Side-chain changes in a nanobody against a fungal Arf-GAP protein

The target is an Arf-GAP domain-containing protein from Fungi incertae sedis.

Target sequence: MSERQSKSVQDRHERMLNEIVKQPGNEHCADCGSKNPRWASYSLGVFLCIRCAGIHRKMGTHISKVKSITMDQWTSEQIEVSSAK

Starting nanobody, numbered sequentially rather than by an antibody scheme: QVQLVESGGGLVQPRGSLRLSCAASGFTSSILAVSWYRQAPGKEREMVSTIFLRIGYTNYSDSVKGRFTISRDNAKNTVYLHMNSLKPEDTAVYYCNAYTESESPWGQGTQVTVSS

In silico complex, binder last:
Amino acid sequence: MSERQSKSVQDRHERMLNEIVKQPGNEHCADCGSKNPRWASYSLGVFLCIRCAGIHRKMGTHISKVKSITMDQWTSEQIEVSSAK
Amino acid sequence: QVQLVESGGGLVQPRGSLRLSCAASGFTSSILAVSWYRQAPGKEREMVSTIFLRIGYTNYSDSVKGRFTISRDNAKNTVYLHMNSLKPEDTAVYYCNAYTESESPWGQGTQVTVSS
Repeated sequence: MSERQSKSVQDRHERMLNEIVKQPGNEHCADCGSKNPRWASYSLGVFLCIRCAGIHRKMGTHISKVKSITMDQWTSEQIEVSSAK
Repeated sequence: QVQLVESGGGLVQPRGSLRLSCAASGFTSSILAVSWYRQAPGKEREMVSTIFLRIGYTNYSDSVKGRFTISRDNAKNTVYLHMNSLKPEDTAVYYCNAYTESESPWGQGTQVTVSS
């Protein structure tokens, strides 16, 4: 199991993700185009609305791995994948 | 709602090539992604490649990277698997699987046999 992050680390990671999602090309769900996506596929490096994130979850983690920007803990590696794409 | 039909399987020599087709019908605009899976005798079904139709991304299992290419023709509602440099271990029944909000239908499968 992964070690839980401190609150200060979690807050910093959330701020980083919020800045990444504001960049051009990230402000809309990669699938449906809905504004202000609050989910992401950290395996694909794209941002998703909650509805499309739900579909990705049904695909299985071998196809797409999704997390909420605000409700889940992120590793530095997962943030890097999401920022590079 | 969504139906899938695979075709293009057959017998091919090692290092040969083959193109599989996955033709979709019904509510095809609802399809978010299409995956190719394969199942060899005595093995579990495994993912080979996925295309995310709206995002435009593709991914591949390590065993097929550099040899297989997944693509689509939106006008024909068809997804292709272009298989090159085929090996005996690629022998399997190949299935396509579509992902929509409400369902994830499978095709019937098409046999690919690679023999020396």

All structures and binding effects here are computed predictions that only experiments could confirm.

What does Leu32Lys/Tyr57Trp do, given that the binder's Leu32 touches target Asp31 and Ile55, and its Tyr57 touches target Leu44, Val46 and Lys85? The variant is expected to be a much weaker binder than the starting design, which remains the parent sequence. No reliable pose emerges; either the added charge or the larger ring could be responsible.

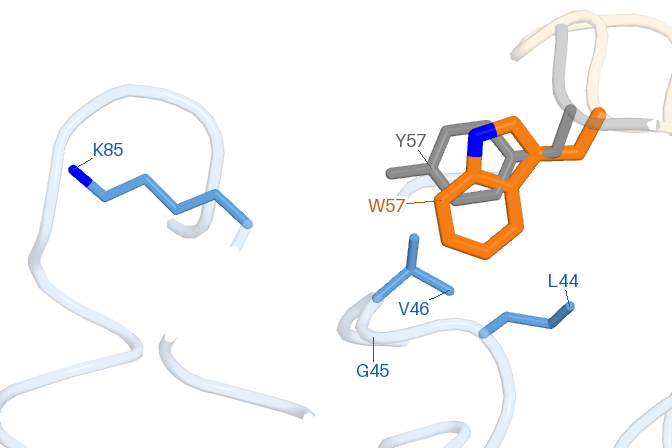
Tyr57Trp, with the old side chain gray, the new one orange, and target Leu44, Gly45, Val46 and Lys85 blue. These views use one predicted model apiece and draw its polar contacts as dashes; the discussion ignores those that don't recur across predictions.

How does Tyr99Ile fare, replacing a CDR3 ring that rests on target Met59 and Ile63? It is expected to reduce affinity greatly, and the binder's placement becomes uncertain. Hydrophobicity alone seems insufficient, perhaps because isoleucine lacks the ring's reach and flat face.

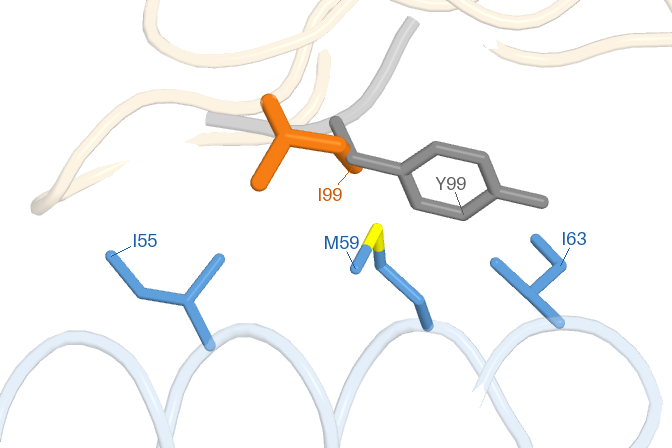
Tyr99Ile beside target Ile55, Met59 and Ile63.

What follows from Thr50Ser, at a CDR2 residue touching target Ile63? A weaker binder is expected, with no dependable pose. Serine keeps the hydroxyl but lacks the methyl group, which probably supplies useful packing.

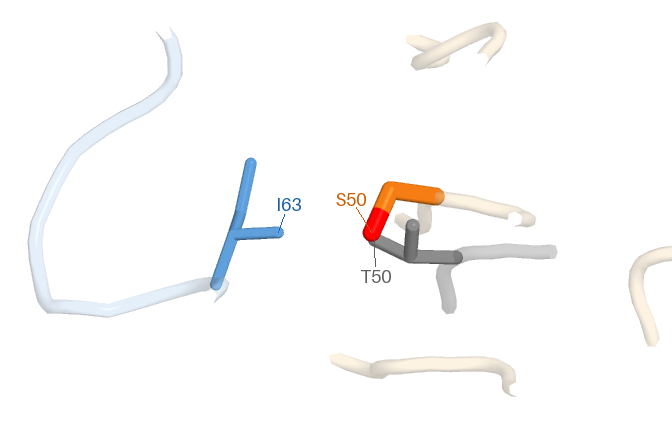
Thr50Ser beside target Ile63.

What about Ala33Val/Tyr57Asp, where the CDR1 alanine meets target Met59 and the CDR2 tyrosine meets target Leu44, Val46 and Lys85? Expected affinity falls sharply, and the new contacts cannot be assigned. Valine may crowd its site, or the short, charged aspartate may suit the hydrophobic neighbours poorly.

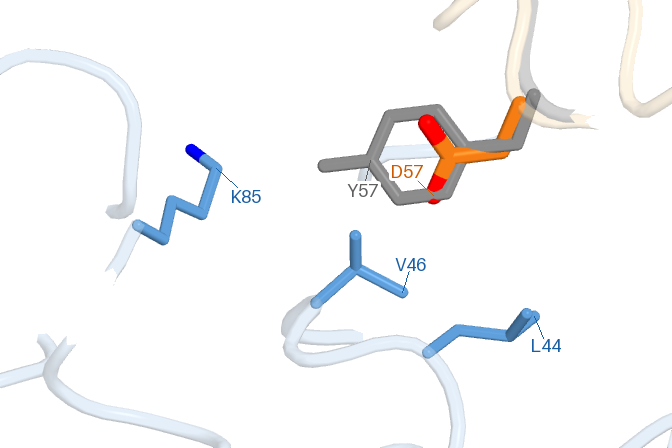
Tyr57Asp near target Leu44, Val46 and Lys85.

How does Ala33Trp/Asn59Ile compare, changing that alanine on target Met59 and a CDR2 asparagine that grazes target Leu44 and Ile63? This is expected to be a far weaker binder, without a credible pose. Tryptophan may be too large, though its effect is not isolated.

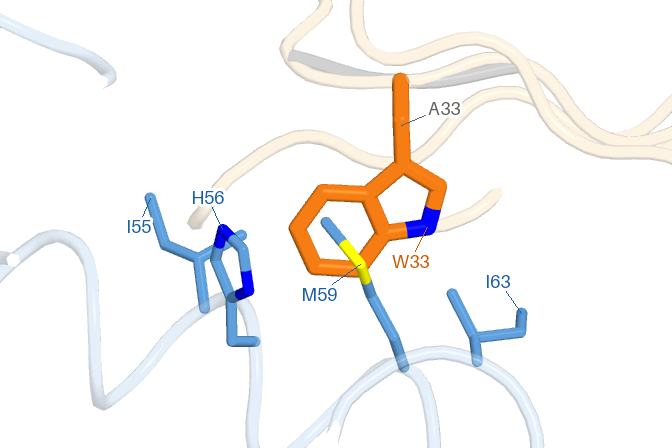
Ala33Trp laid onto the earlier pose, with target Ile55, His56, Met59 and Ile63.

What happens with Thr100Asp, at a CDR3 residue that only brushes target Ile55? The change is expected to enhance affinity and joins the parent sequence. Asp100 makes a backbone hydrogen bond to target Lys58, and binder Leu32 gains contact with target Cys52. The loop may settle more favorably, with its added negative charge complementing the lysine.

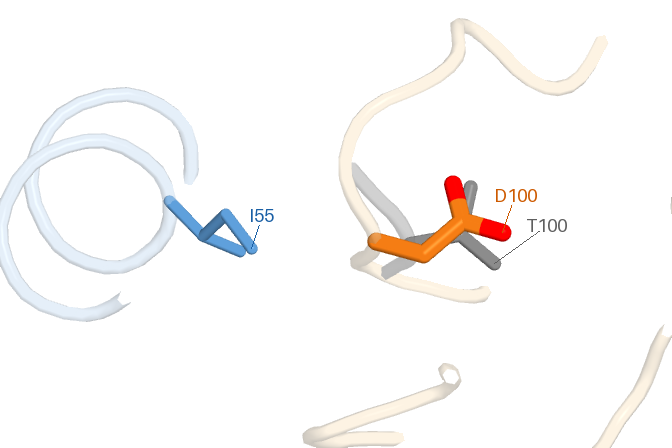
Thr100Asp beside target Ile55.

What is the effect of Thr50Trp/Asp100Tyr, replacing the threonine on target Ile63 and the aspartate bonded to target Lys58? The pair is expected to reduce affinity greatly relative to the new parent sequence. With no trustworthy pose, crowding by tryptophan and loss of the negative charge both remain plausible causes.

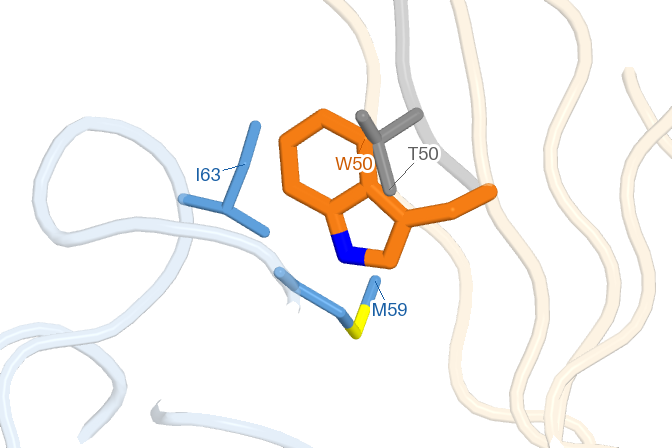
Thr50Trp near target Met59 and Ile63.

Where does Thr50Leu/Tyr57Gln lead, when the threonine touches target Ile63 and the tyrosine now lies against target Leu44 and Val46? A much weaker binder is expected, and its position is unresolved. Leucine may fit poorly in threonine's space, while glutamine may give up ring packing without compensation.

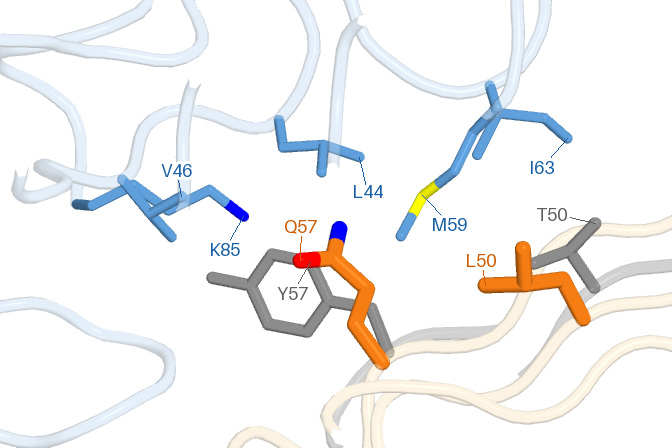
Thr50Leu/Tyr57Gln with target Leu44, Val46, Met59, Ile63 and Lys85.

How does Arg54Tyr/Tyr57Glu fare in CDR2, where the arginine contacts target Asp31 and the tyrosine contacts target Leu44 and Val46? This variant is expected to be a stronger binder and becomes the parent sequence, retaining Asp100. Tyr54 keeps the contact with target Asp31, while Glu57 trades hydrophobic packing for a salt bridge to target Lys85. That charge pair is a plausible source of the gain, but neither change is tested alone.

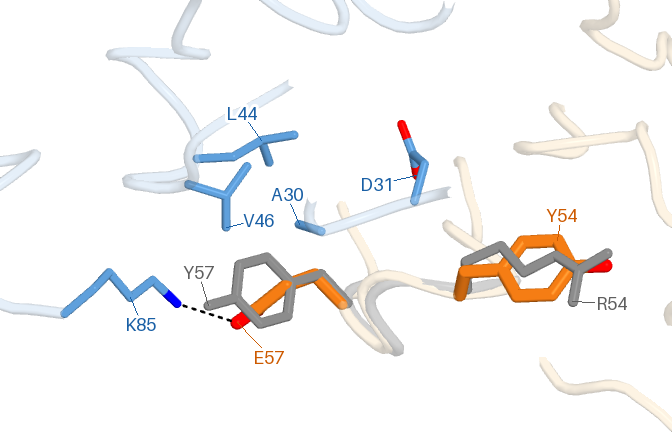
Arg54Tyr/Tyr57Glu with target Ala30, Asp31, Leu44, Val46 and Lys85.

What does Phe52His/Glu101Tyr do? In CDR2, Phe52 nestles among target Leu44, His56, Met59 and Ile63. In CDR3, Glu101 touches target Arg51 and Ile55, with a salt bridge to that arginine and a backbone hydrogen bond to target Lys58. The changes are expected to reduce affinity severely, leaving no reliable pose. A more polar ring in a largely hydrophobic patch and a lost charge pair could each contribute.

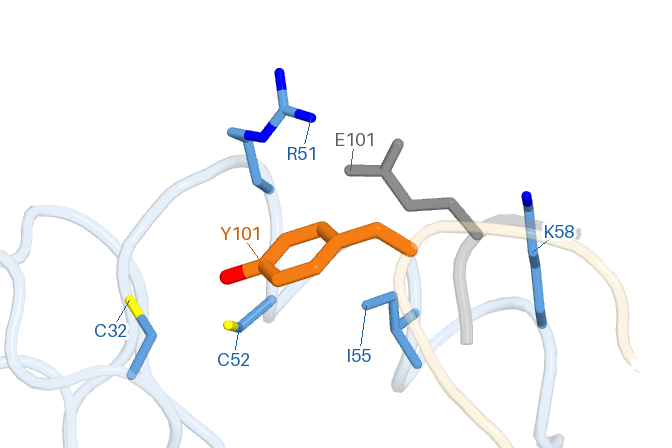
Glu101Tyr with target Cys32, Arg51, Cys52, Ile55 and Lys58.

What comes of Asn59Trp, at the binder position that lightly touches target Leu44 and Ile63? The variant is expected to be a much weaker binder and cannot be placed with confidence. Light contact need not mean there is room for a large ring.

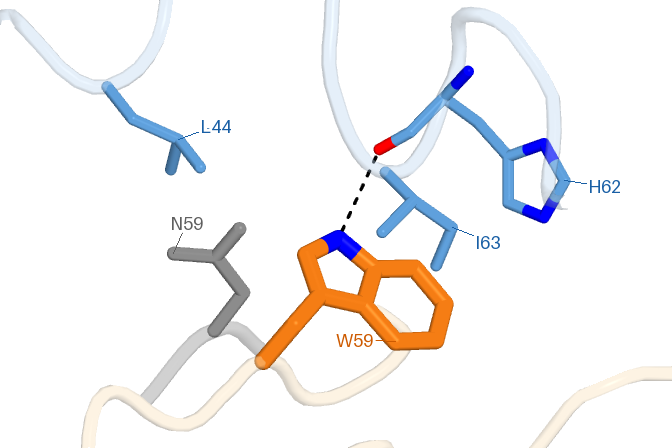
Asn59Trp near target Leu44, His62 and Ile63.

How about Ser35Thr/Ile55Leu, where the CDR1 serine skims target Ile63 and the CDR2 isoleucine sits against target Ala30, Asp31 and Val46? Both changes are conservative, yet together they are expected to reduce affinity greatly. The pose is uncertain, but an extra methyl group or shifted branching could upset a close fit.

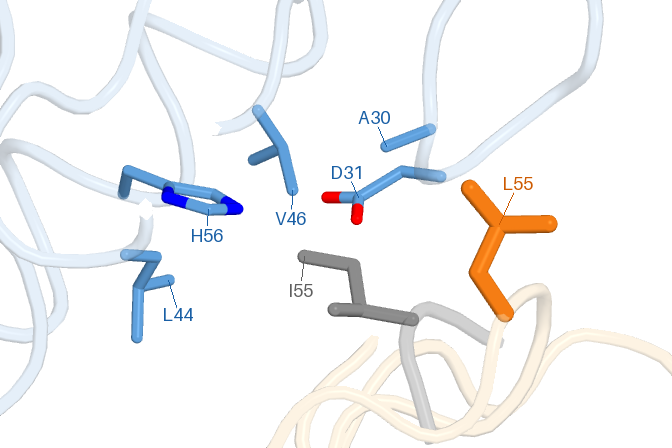
Binder Ile55Leu with target Ala30, Asp31, Leu44, Val46 and His56.

What happens in CDR3 with Tyr99Asn/Ser102Asp, replacing the ring on target Met59 and Ile63 and a serine with a backbone hydrogen bond to target Lys58? A far weaker binder is expected, with no clear placement. Losing the ring would fit the Tyr99Ile result, although the aspartate may also matter.

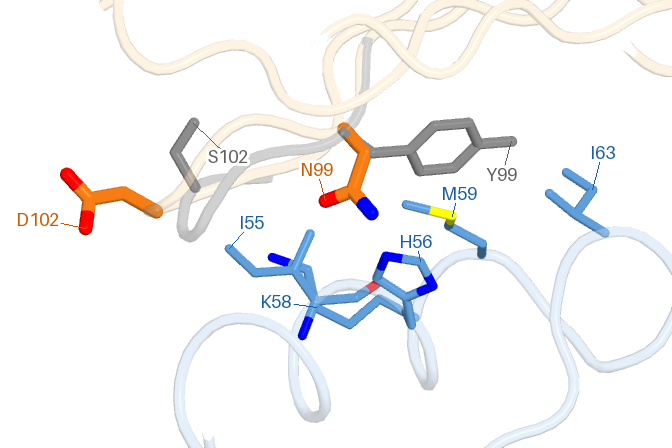
Tyr99Asn/Ser102Asp laid onto the earlier pose, with target Ile55, His56, Lys58, Met59 and Ile63.

How does the binder respond to Ile55Met, at its contact with target Ala30, Asp31 and Val46? The change is expected to reduce affinity sharply. Methionine still touches target Ala30 and Val46 but not Asp31, and binder Ser102 loses its backbone hydrogen bond to target Lys58. Isoleucine's compact, branched shape may help seat the wider interface.

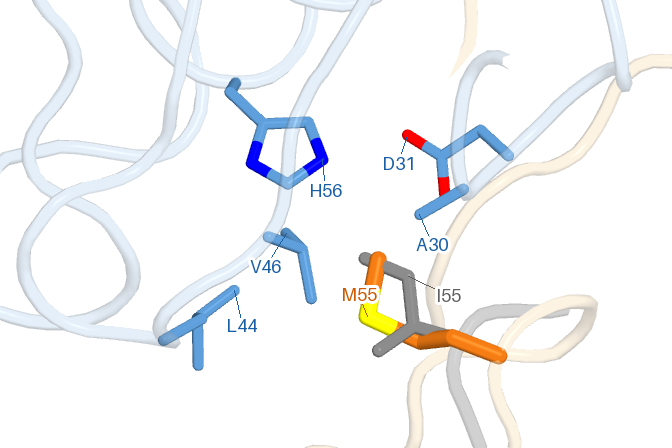
Binder Ile55Met with target Ala30, Asp31, Leu44, Val46 and His56.

What does Thr50Met make of the contact with target Ile63? This variant is expected to be a much weaker binder, and no dependable pose is found. Together with the other replacements here, it suggests a site suited to threonine's size and branching.

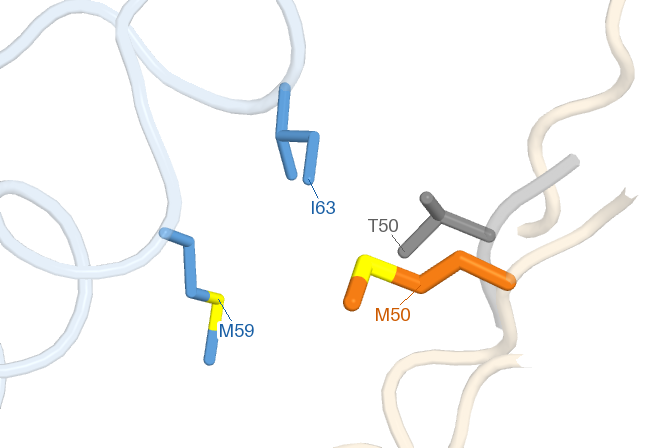
Thr50Met near target Met59 and Ile63.

How does Tyr54Leu/Glu57Asp compare, changing the ring against target Asp31 and the glutamate paired with target Lys85? It is expected to reduce affinity. Leu54 still touches target Asp31, but Asp57 makes no salt bridge and only grazes target Leu44. Aspartate, one carbon shorter, probably cannot reach the lysine, though losing the ring may also count.

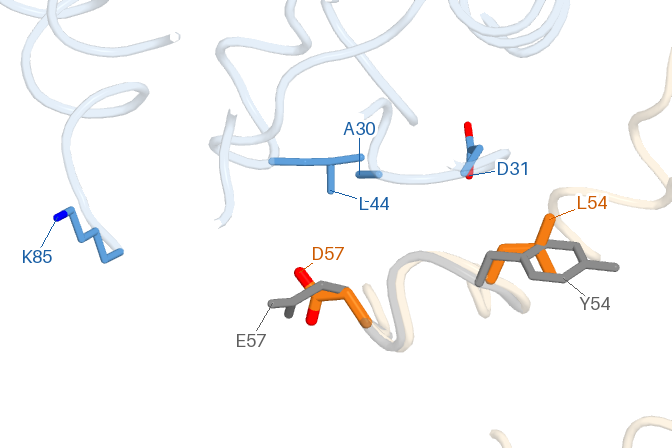
Tyr54Leu/Glu57Asp with target Ala30, Asp31, Leu44 and Lys85.

What follows from Phe52Asn, at the ring lying among target Leu44, His56, Met59 and Ile63? Expected affinity drops steeply, and the binder has no convincing pose. A small polar amide probably cannot cover this patch as phenylalanine does.

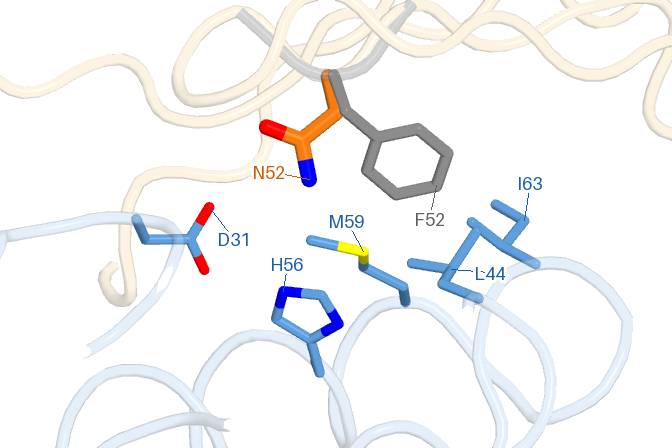
Phe52Asn laid onto the earlier pose, with target Asp31, Leu44, His56, Met59 and Ile63.

What about Ile55Gly/Tyr99Asn, which alters the binder's contacts with target Ala30, Asp31 and Val46 and with target Met59 and Ile63, respectively? The variant is expected to be a far weaker binder. Its contacts are unresolved, but both changes remove bulk that likely supports packing.

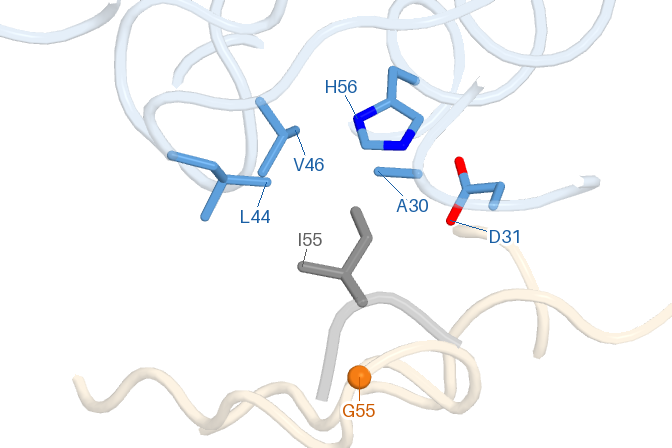
Binder Ile55Gly laid onto the earlier pose, with target Ala30, Asp31, Leu44, Val46 and His56.

The best design overall carries Arg54Tyr/Tyr57Glu/Thr100Asp. It is expected to be a much stronger binder than the starting nanobody, with moderate confidence in its predicted interface.

Final sequence: QVQLVESGGGLVQPRGSLRLSCAASGFTSSILAVSWYRQAPGKEREMVSTIFLYIGETNYSDSVKGRFTISRDNAKNTVYLHMNSLKPEDTAVYYCNAYDESESPWGQGTQVTVSS

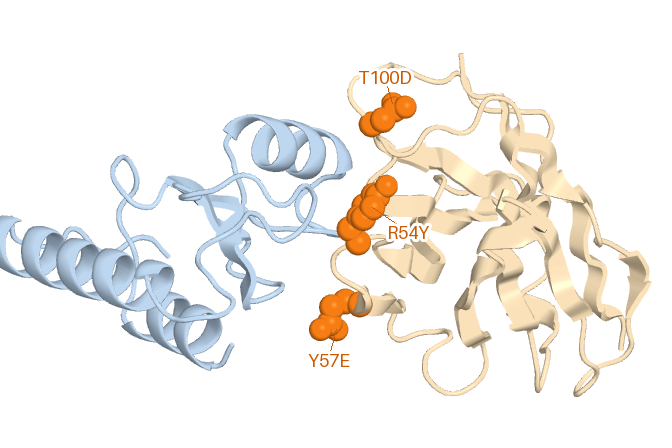
The final complex, with the target pale blue, the binder pale orange, and the changed side chains Tyr54, Glu57 and Asp100 as orange spheres.

The predictions favor a binder that covers target Met59 and Ile63 with aromatic rings at Phe52 and Tyr99, supported by small Ala33 and branched Thr50. They also favor isoleucine at binder position 55, against target Ala30, Asp31 and Val46. Binder Leu32 adds packing, and framework Tyr37 and Met47 engage target His62, though these two are never varied.

Around that core, the predictions favor acidic residues facing the target's basic ones: Glu57 reaching target Lys85, Glu101 paired with target Arg51, and Asp100 in the stretch that makes backbone hydrogen bonds to target Lys58. Tyr54 is supported only in combination with Glu57. They argue against removing the core rings, resizing Thr50, reshaping binder Ile55 or putting tryptophan at position 59. Less directly, the paired changes warn against enlarging Ala33 or shortening Glu57.